A phenylalanine in a surface loop marks this site on 4-diphosphocytidyl-2-C-methyl-D-erythritol kinase, with a hydrophobic patch to one side and glutamates to the other. The binder is a 117-residue nanobody. All structures and outcomes here are computed predictions, and none comes from an experiment.

Target sequence: MKAYAKANIFLKLTGFDSRKYHLLESRFILLKDVFDELELVDKESDSKKEFEIISNFKCENNIIQKAYLLLSRRYNNELKELFSKKSLKLTKNIPVCAGLGGGSSDCASFLLLINETLNLKLNLQELINLSIQLGSDIAFFLSGFHSANVSSCGEIIEEFEDDIPNLKWTFPQISCQTKAVYDEFDRGIFDFQKNNNQAQIYKKLSTKELLQNFKNKELNDLFTPCATLYPKMKSYLQEDFFLSGSGSSVFKVDR

Starting nanobody: DVQLVESGGGVVQPGGSLRLSCVASGYTFSISSMGWYRQAPGKEREKVAHIIFTGNTYYADSAKGRFTISRDESKNTVYLQMNSLRPEDTAAYYCRARVVNSAEDYWGQGTLVTVSS

Computed backbone of the complex, before any changes:
């Protein structure tokens, strides 16, 4: 089962909700060629863990653990029986802390895998509703959309009929901490009304039109905070590259 | 393998009506969206309408007020009711589906609609 990456074509910060989380307007696109893999494999007889995740890299993936616990509230016996015999094999290929949503995509894929394997018969809206308790970005990966305008904290999704040019990706070996980049934005000067006005224009345009007509700094409100916190990013951001999310992944139109 | 089979095309006079059907099969998870596209000879394929898993519908300007997209989940079928047909609606009509956990678009083989006197 493939857990695809996403990219942000534009990201405009438009306010705060009642909990002080950032409100945004963004274009998400699915990356066809960048994905993690999830599969159920036979549990090794010497494993003592109730829920075992086998990964090709040592990583902390608390969101899948939280998804297991959330499903256990209703399906505890079914999950215990399944994972007494199986382990979850997770092959990480999506760069972590890179603005590509790998953890959220893995979580979405886990929910889909368990729903199918255990025949829970949860419909897509029910899965999305569960996912909101785990993270706001998971809904896009559950939706099956290839391009969407995303709003609120990330959980409101509108499919967009897009025209996406060929993109060339660069994955700098720079770990951009999402919370730190958002905190740096908050310390700066920002105008939520201006950002919202720009977003209303951007959400009507194709990805091709956006990348032809606007610069990275205009499209992504996290550009300046990212460059300030992570000075090594500046060389990537000066070569007509566009920033995905809070970084560090960058892309340009492939000629 | 995901398969989409269109039906309901034909020849109709201006002002007439047709109902297109598209039956989906062979998907593992659920359908996230289904829609109708059309291609007239010598022109690019264009969207006509689509419906997403929430039931929300979206129409091209050329279809608004004349065409209605609907879905019957029990039959895995999407419909396009086309009323007040015009000669410029003459095209091959294609069903497209997007399915959960797939990066691919799935297309039917098309059904021909001809509007002429």
């Amino acid at each position: 089962m493939k857990a695809y990456a996403k990219a942000n074509i534009f990201l405009k910060l438009t306010g705060f909700d009642s909990r002080k989380y950032h409100l945004l307007e963004s274009r998400f696109i699915l990356l066809k060629d960048v994905f993690d893999e999830l599969e159920l494999v036979d549990k090794e007889s010497d494993s003592k863990k109730e829920f075992e995740i086998i990964s090709n890299f040592k990583c902390e993936n608390n969101i899948i653990q939280k998804a297991y616990l959330l499903l256990s509230r209703r399906y505890n016996n079914e999950l215990k029986e399944l994972f007494s015999k199986k382990s979850l094999k997770l092959t990480k290929n999506i760069p972590v802390c890179a603005g590509l949503g790998g953890g959220s995509s893995d979580c979405a894929s886990f929910l889909l895998l368990i729903n199918e394997t255990l025949n829970l018969k949860l419909n897509l809206q029910e899965l999305i509703n569960l996912s909101i308790q785990l993270g706001s970005d998971i809904a896009f990966f559950l939706s099956g959309f290839h391009s969407a305008n995303v709003s609120s904290c990330g959980e409101i999704i509108e499919e967009f009929e897009d025209d996406i040019p060929n993109l060339k990706w660069t994955f700098p070996q720079i770990s951009c901490q999402t919370k730190a980049v958002y905190d740096e934005f908050d310390r700066g000067i920002f105008d939520f009304q201006k950002n919202n006005n720009q977003a209303q224009i951007y959400k009507k345009l194709s990805t091709k039109e956006l990348l032809q007509n606007f610069k990275n700094k205009e499209l992504n409100d996290l550009f300046t905070p990212c460059a300030t916190l992570y000075p090594k990013m500046k060389s990537y951001l000066q070569e007509d590259f566009f920033l995905s999310g809070s970084g560090s992944s960058v892309f340009k139109v492939d000629r | 393998d995901v398969q989409l089979v269109e039906s309901g095309g034909g020849v109709v006079q201006p002002g007439g009506s047709l109902r297109l059907s598209c039956v989906a099969s062979g998907y593992t998870f659920s359908i996230s969206s289904m829609g109708w596209y059309r291609q007239a000879p010598g022109k690019e394929r264009e969207k006509v309408a689509h419906i997403i898993f929430t039931g929300n519908t979206y129409y091209a300007d050329s279809a608004k007020g004349r065409f209605t997209i609907s879905r019957d989940e029990s039959k895995n079928t999407v419909y396009l009711q086309m009323n007040s047909l015009r000669p410029e609606d003459t095209a091959a009509y294609y069903c497209r589906a997007r399915v959960v956990n797939s990066a691919e678009d799935y297309w039917g083989q098309g059904t021909l609609v001809t509007v002429s006197s």

Residues are numbered sequentially along each chain, without an antibody numbering scheme. Every change is in the nanobody, and each design is compared with the parent sequence, the best one so far.

## Design 1: CDR3

What does R98→K/V99→L do, given that R98 lies against target H146 and forms salt bridges with E159 and E161, while V99 grazes G144?

It is expected to reduce affinity. K98 keeps only the E159 bridge, and L99 adds nothing. Lysine may be unable to span as many partners as arginine's broad guanidinium group.

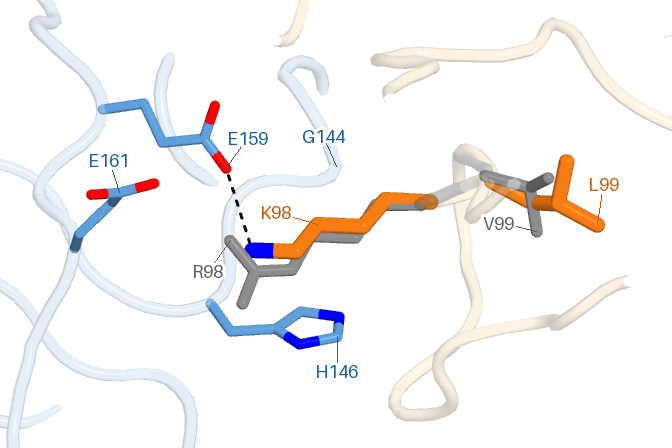
R98→K/V99→L near target G144, H146, E159 and E161, with old side chains gray, new ones orange and target residues blue. The close-ups each come from a single predicted structure, whose polar contacts are dashed; the text follows the consensus of the predictions, so the two can differ.

## Design 2: CDR1 and CDR2

How does F29→V/S32→K/F53→Y fare? F29 rests on target M1, L112 and E116, S32 on G144 and F145, and F53 on L124, I128, S143 and F145.

The predicted loss is large, and no reliable binding position emerges. A long lysine could crowd the F145 loop, but the three changes cannot be separated.

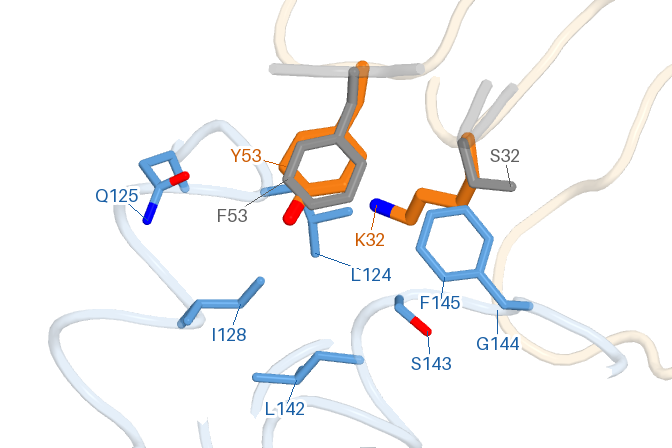
F53→Y and S32→K near target L124, I128 and F145.

## Design 3: CDR1 and CDR3

T28 brushes target E116, R96 pairs with E161, and V100 touches L112 and L124. What follows from T28→I/R96→N/V100→I?

The modelled interface deteriorates. I100 additionally reaches target L142, S143 and G144, but I28 and N96 hold no lasting contact, and the nanobody's F29 loses its packing. The missing salt bridge plausibly contributes.

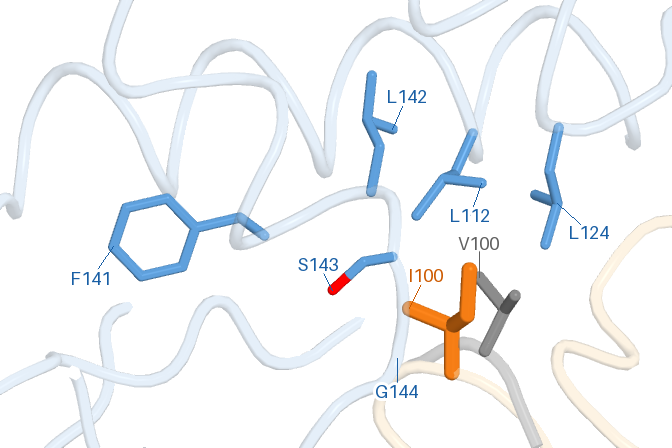
V100→I among target L112, L124 and L142.

## Design 4: CDR2 and CDR3

What happens with F53→Y/N101→G, where F53 sits among target L124, I128, S143 and F145, and N101 touches M1?

This is expected to enhance affinity, and both changes enter the parent sequence. Y53 keeps most of the ring's contacts, trading target S143 for I157. G101 forms a backbone-to-backbone hydrogen bond with L142, perhaps because glycine lets the loop approach closely. The nanobody's R98 gives up target E161 but gains F145. Neither change can take sole credit.

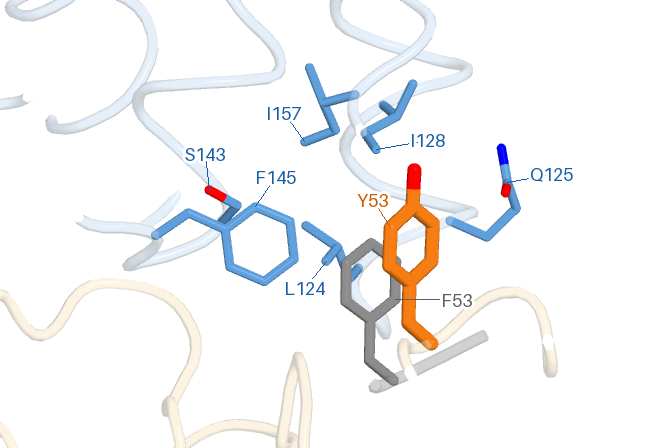
F53→Y beside target L124, I128, F145 and I157.

## Design 5: CDR1 and CDR3

S30 hydrogen-bonds to the backbone of target L124, while R98 engages F145, H146 and E159. What is the effect of S30→N/R98→V?

The modelled interaction gets weaker, and the nanobody shifts. N30 makes only glancing contacts and V98 touches just G144. Losing the hydrogen bonds and salt bridge of these two positions is a likely cause.

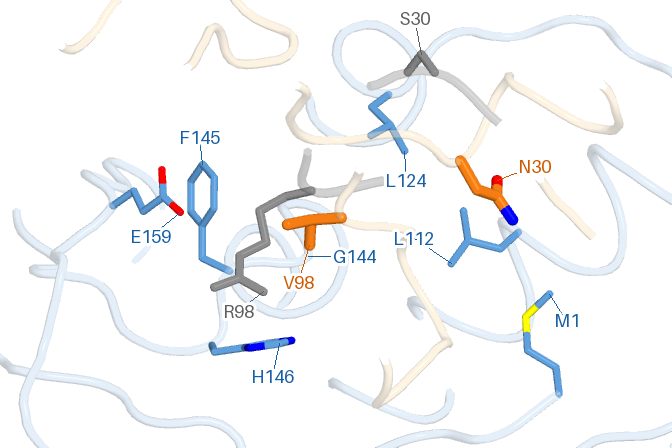
R98→V and S30→N with target L124, G144, F145, H146 and E159.

## Design 6: CDR2 and CDR3

What comes of Y53→F/V100→K, when Y53 contacts target L124, I128, F145 and I157, and V100 leans on L124?

A large loss is predicted, with no dependable placement of the nanobody. The starting design accommodates F53, so suspicion falls on K100, which would bring a charge into a leucine-rich patch.

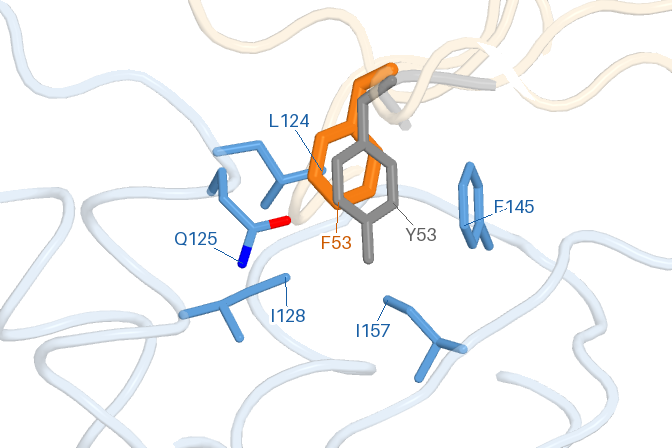
Y53→F, overlaid on the parent's pose, near target L124, I128, F145 and I157.

## Design 7: CDR1 and CDR3

F29 lies on target L112, N115 and E116, R96 bridges E159 and E161, and R98 meets F145, H146 and E159. How does F29→L/R96→K/R98→Y compare?

The modelled interface deteriorates sharply. L29 only skims target N115, and K96 bridges E161 alone. Y98 keeps the arginine's neighbours but has no charge to offer. Target E159 thus loses both salt bridges, which probably matters.

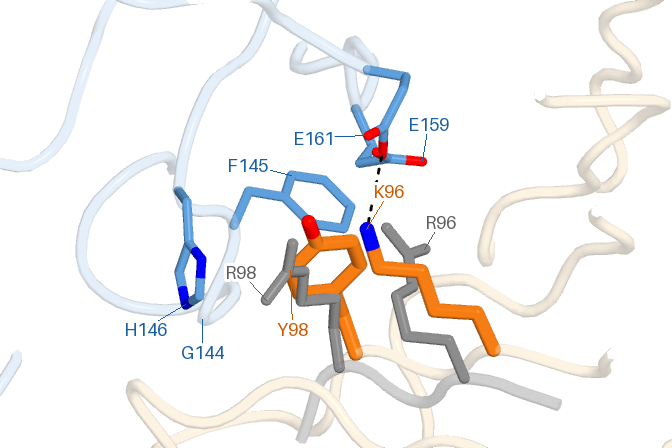
R98→Y and R96→K facing target F145, H146, E159 and E161.

## Design 8: CDR1 and CDR3

What does F29→Y/V99→K bring, with F29 against target L112, N115 and E116, and V99 scarcely reaching S143 and G144?

Predicted affinity is essentially unchanged, so the parent sequence stays. Y29 moves to target K121, and K99 pairs with E116. That new salt bridge may be offset by the nanobody's R96 losing target E161 and R98 losing its hydrogen bond to H146.

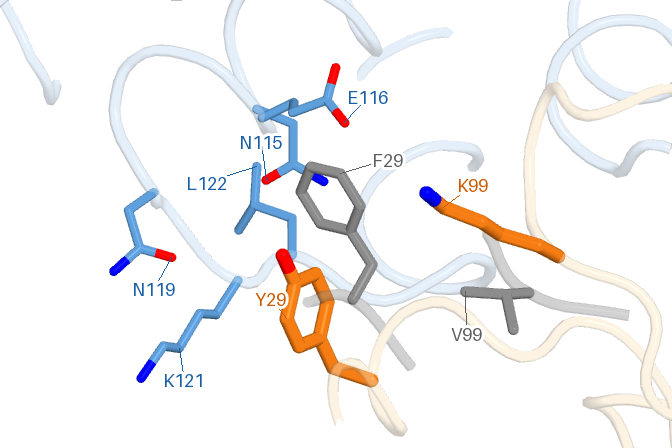
F29→Y/V99→K near target N115, E116 and K121, with the old binder overlaid on the new pose.

## Design 9: CDR1 and CDR3

S33 hydrogen-bonds to target E159, and R98 forms a salt bridge with it while contacting F145 and H146. Where does S33→N/R98→K lead?

It is expected to reduce affinity greatly. N33 turns to target F145 and the S143 backbone, while K98 merely touches E159. As in design 7, stripping polar partners from this glutamate appears costly.

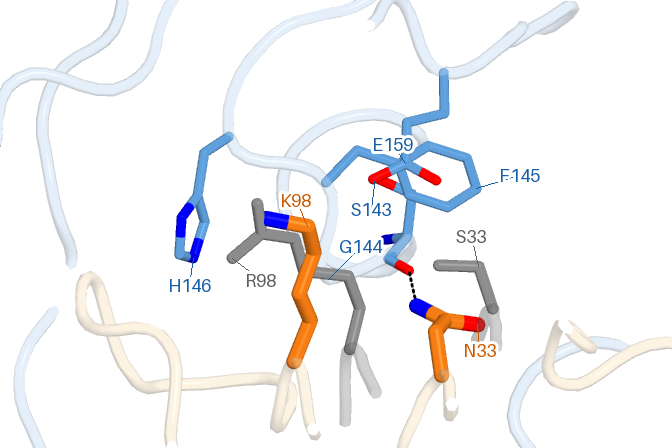
R98→K and S33→N around target S143, F145, H146 and E159.

## Design 10: all three CDRs

What results from F29→Y/T54→S/V100→M? F29 contacts target L112, N115 and E116, T54 grazes Q125, and V100 touches L124.

The result is a predicted gain, and all three changes join the parent sequence. M100 spreads across target L112, N123, L124, L127 and L142. Y29 rests on K121, S54 has no stable contact, and the nanobody's Y53 gains a hydrogen bond to the target's I157 backbone. Flexible, nonpolar methionine filling the leucine patch is the likeliest explanation, though it is never tested alone.

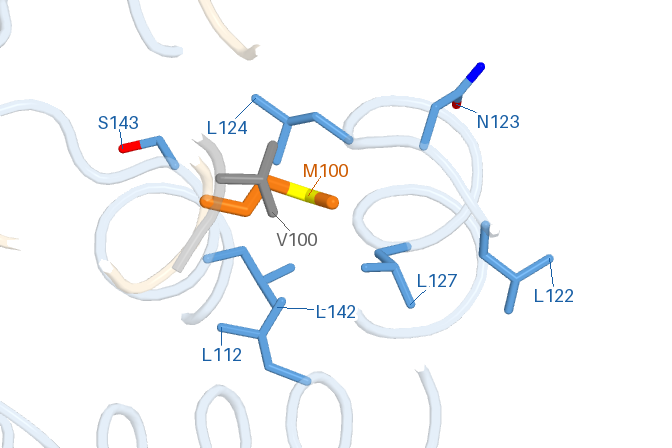
V100→M among target L112, N123, L124, L127 and L142.

## Design 11: CDR2 and CDR3

I52 sits against target F145 and E158, and G101 bonds to the L142 backbone. What does I52→K/G101→D do?

The modelled interaction gets much weaker, leaving no trustworthy pose. Despite the nearby glutamates, lysine may be a poor cover for F145, and aspartate could obstruct the close backbone approach.

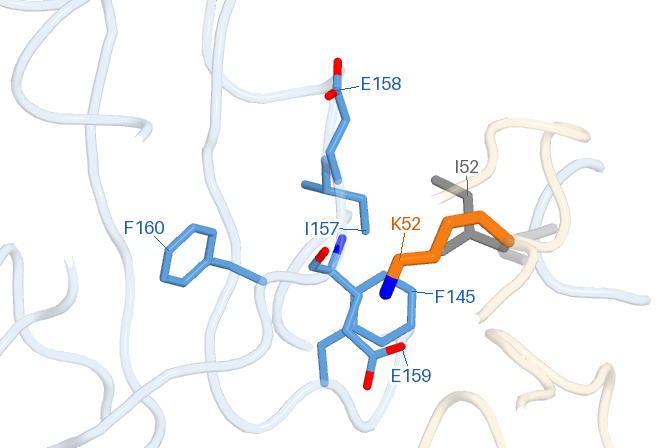
I52→K, overlaid on the parent's pose, near target F145, E158 and E159.

## Design 12: CDR2 and CDR3

How does Y53→D/G101→H/E104→Q turn out? Y53 contacts target L124, Q125, I128, F145 and I157, G101 bonds to L142, and E104 brushes H146.

A steep loss is predicted, and the model finds no convincing arrangement. Aspartate would put a charge where a ring covers hydrophobic residues, and histidine may be too bulky at 101.

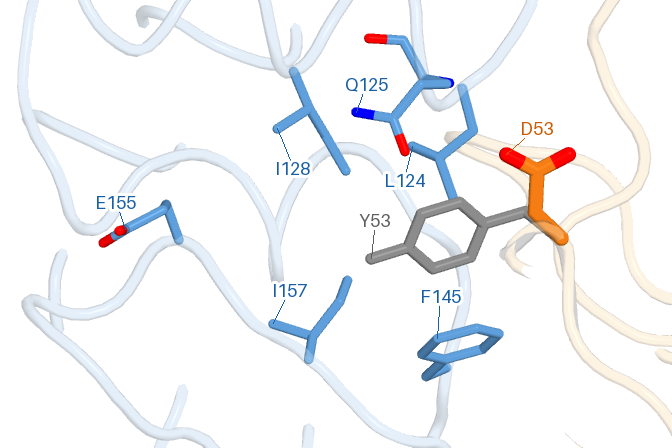
Y53→D, overlaid on the parent's pose, beside target L124, I128, F145 and I157.

## Design 13: CDR2 and CDR3

Y53 lies between target L124, I128 and F145 and bonds to the I157 backbone, while R98 holds H146 and E159. What about Y53→L/R98→Y?

This is expected to reduce affinity severely, with the nanobody's position left uncertain. Leucine is hydrophobic but lacks tyrosine's flat ring and hydroxyl, and Y98 removes a salt bridge. Either could be responsible.

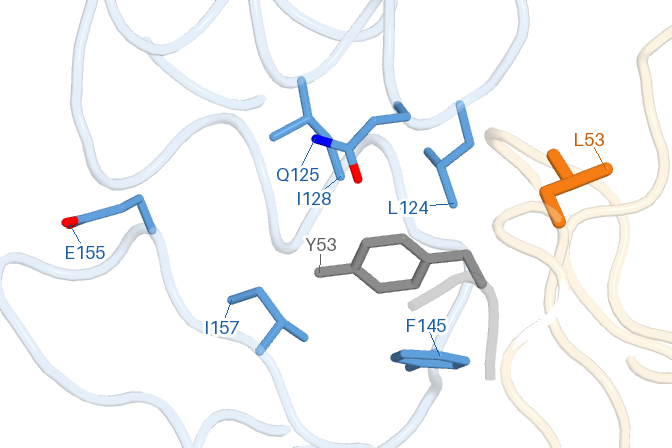
Y53→L near target L124, I128, F145 and I157.

## Design 14: CDR1 and CDR2

What follows Y29→F/I52→Y/Y58→M, given that Y29 touches target K121, I52 meets F145 and E158, and Y58 hydrogen-bonds to E158?

The modelled interface deteriorates badly. F29 and M58 make no persistent contacts. Y52 bonds to the backbone of target E159, but the nanobody's H50 and Y53 lose their hydrogen bonds to the same strand. The larger ring may displace its neighbours.

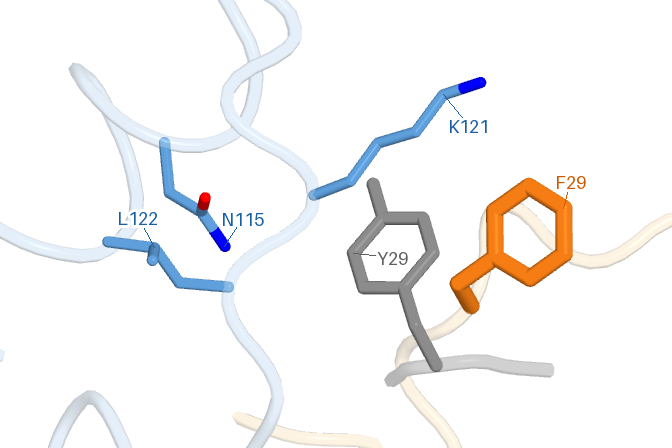
Y29→F near target N115, K121 and L122.

## Design 15: CDR1 and CDR2

S32 bonds to the backbone of target S143, S33 bonds to E159, and both join I52 against F145. What is the effect of S32→G/S33→D/I52→R?

The predicted loss is large, with no credible pose. All three changes alter the packing around target F145, and D33 would probably repel E159.

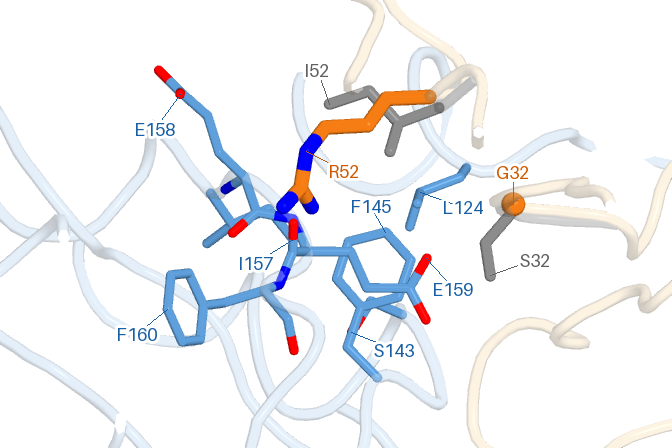
I52→R and S32→G, overlaid on the parent's pose, near target S143, F145, E158 and E159.

## What the target wants

Design 10 is the best overall, carrying F29→Y/F53→Y/T54→S/V100→M/N101→G. Its interface is confidently modelled, and its predicted affinity is far better than the starting nanobody's.

Final nanobody: DVQLVESGGGVVQPGGSLRLSCVASGYTYSISSMGWYRQAPGKEREKVAHIIYSGNTYYADSAKGRFTISRDESKNTVYLQMNSLRPEDTAAYYCRARVMGSAEDYWGQGTLVTVSS

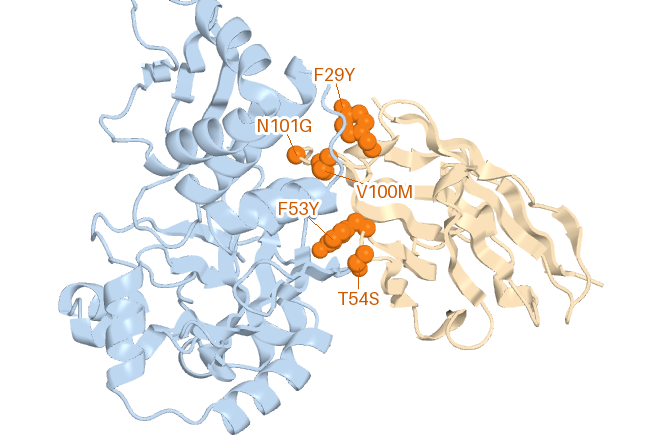
The final complex, with the target pale blue, the binder pale orange and side chains that differ from the start as orange spheres.

The predictions favor surrounding target F145 with small serines at nanobody positions 32 and 33, isoleucine at 52 and an aromatic ring at 53, where tyrosine also bonds to the target's I157 backbone. They favor a long nonpolar side chain at 100 for the target's leucine patch, and glycine at 101 beside the L142 backbone.

On the acidic side, they favor nanobody R96 and R98 opposite target E159 and E161, supported by hydrogen bonds from the nanobody's S33, Y37, H50 and Y58 to these glutamates and E158.

Replacing either arginine, even with lysine, accompanies a predicted loss every time, as does placing a charge at 32, 33, 52, 53, 100 or 101. Since every design combines changes, these preferences remain inferences about individual positions.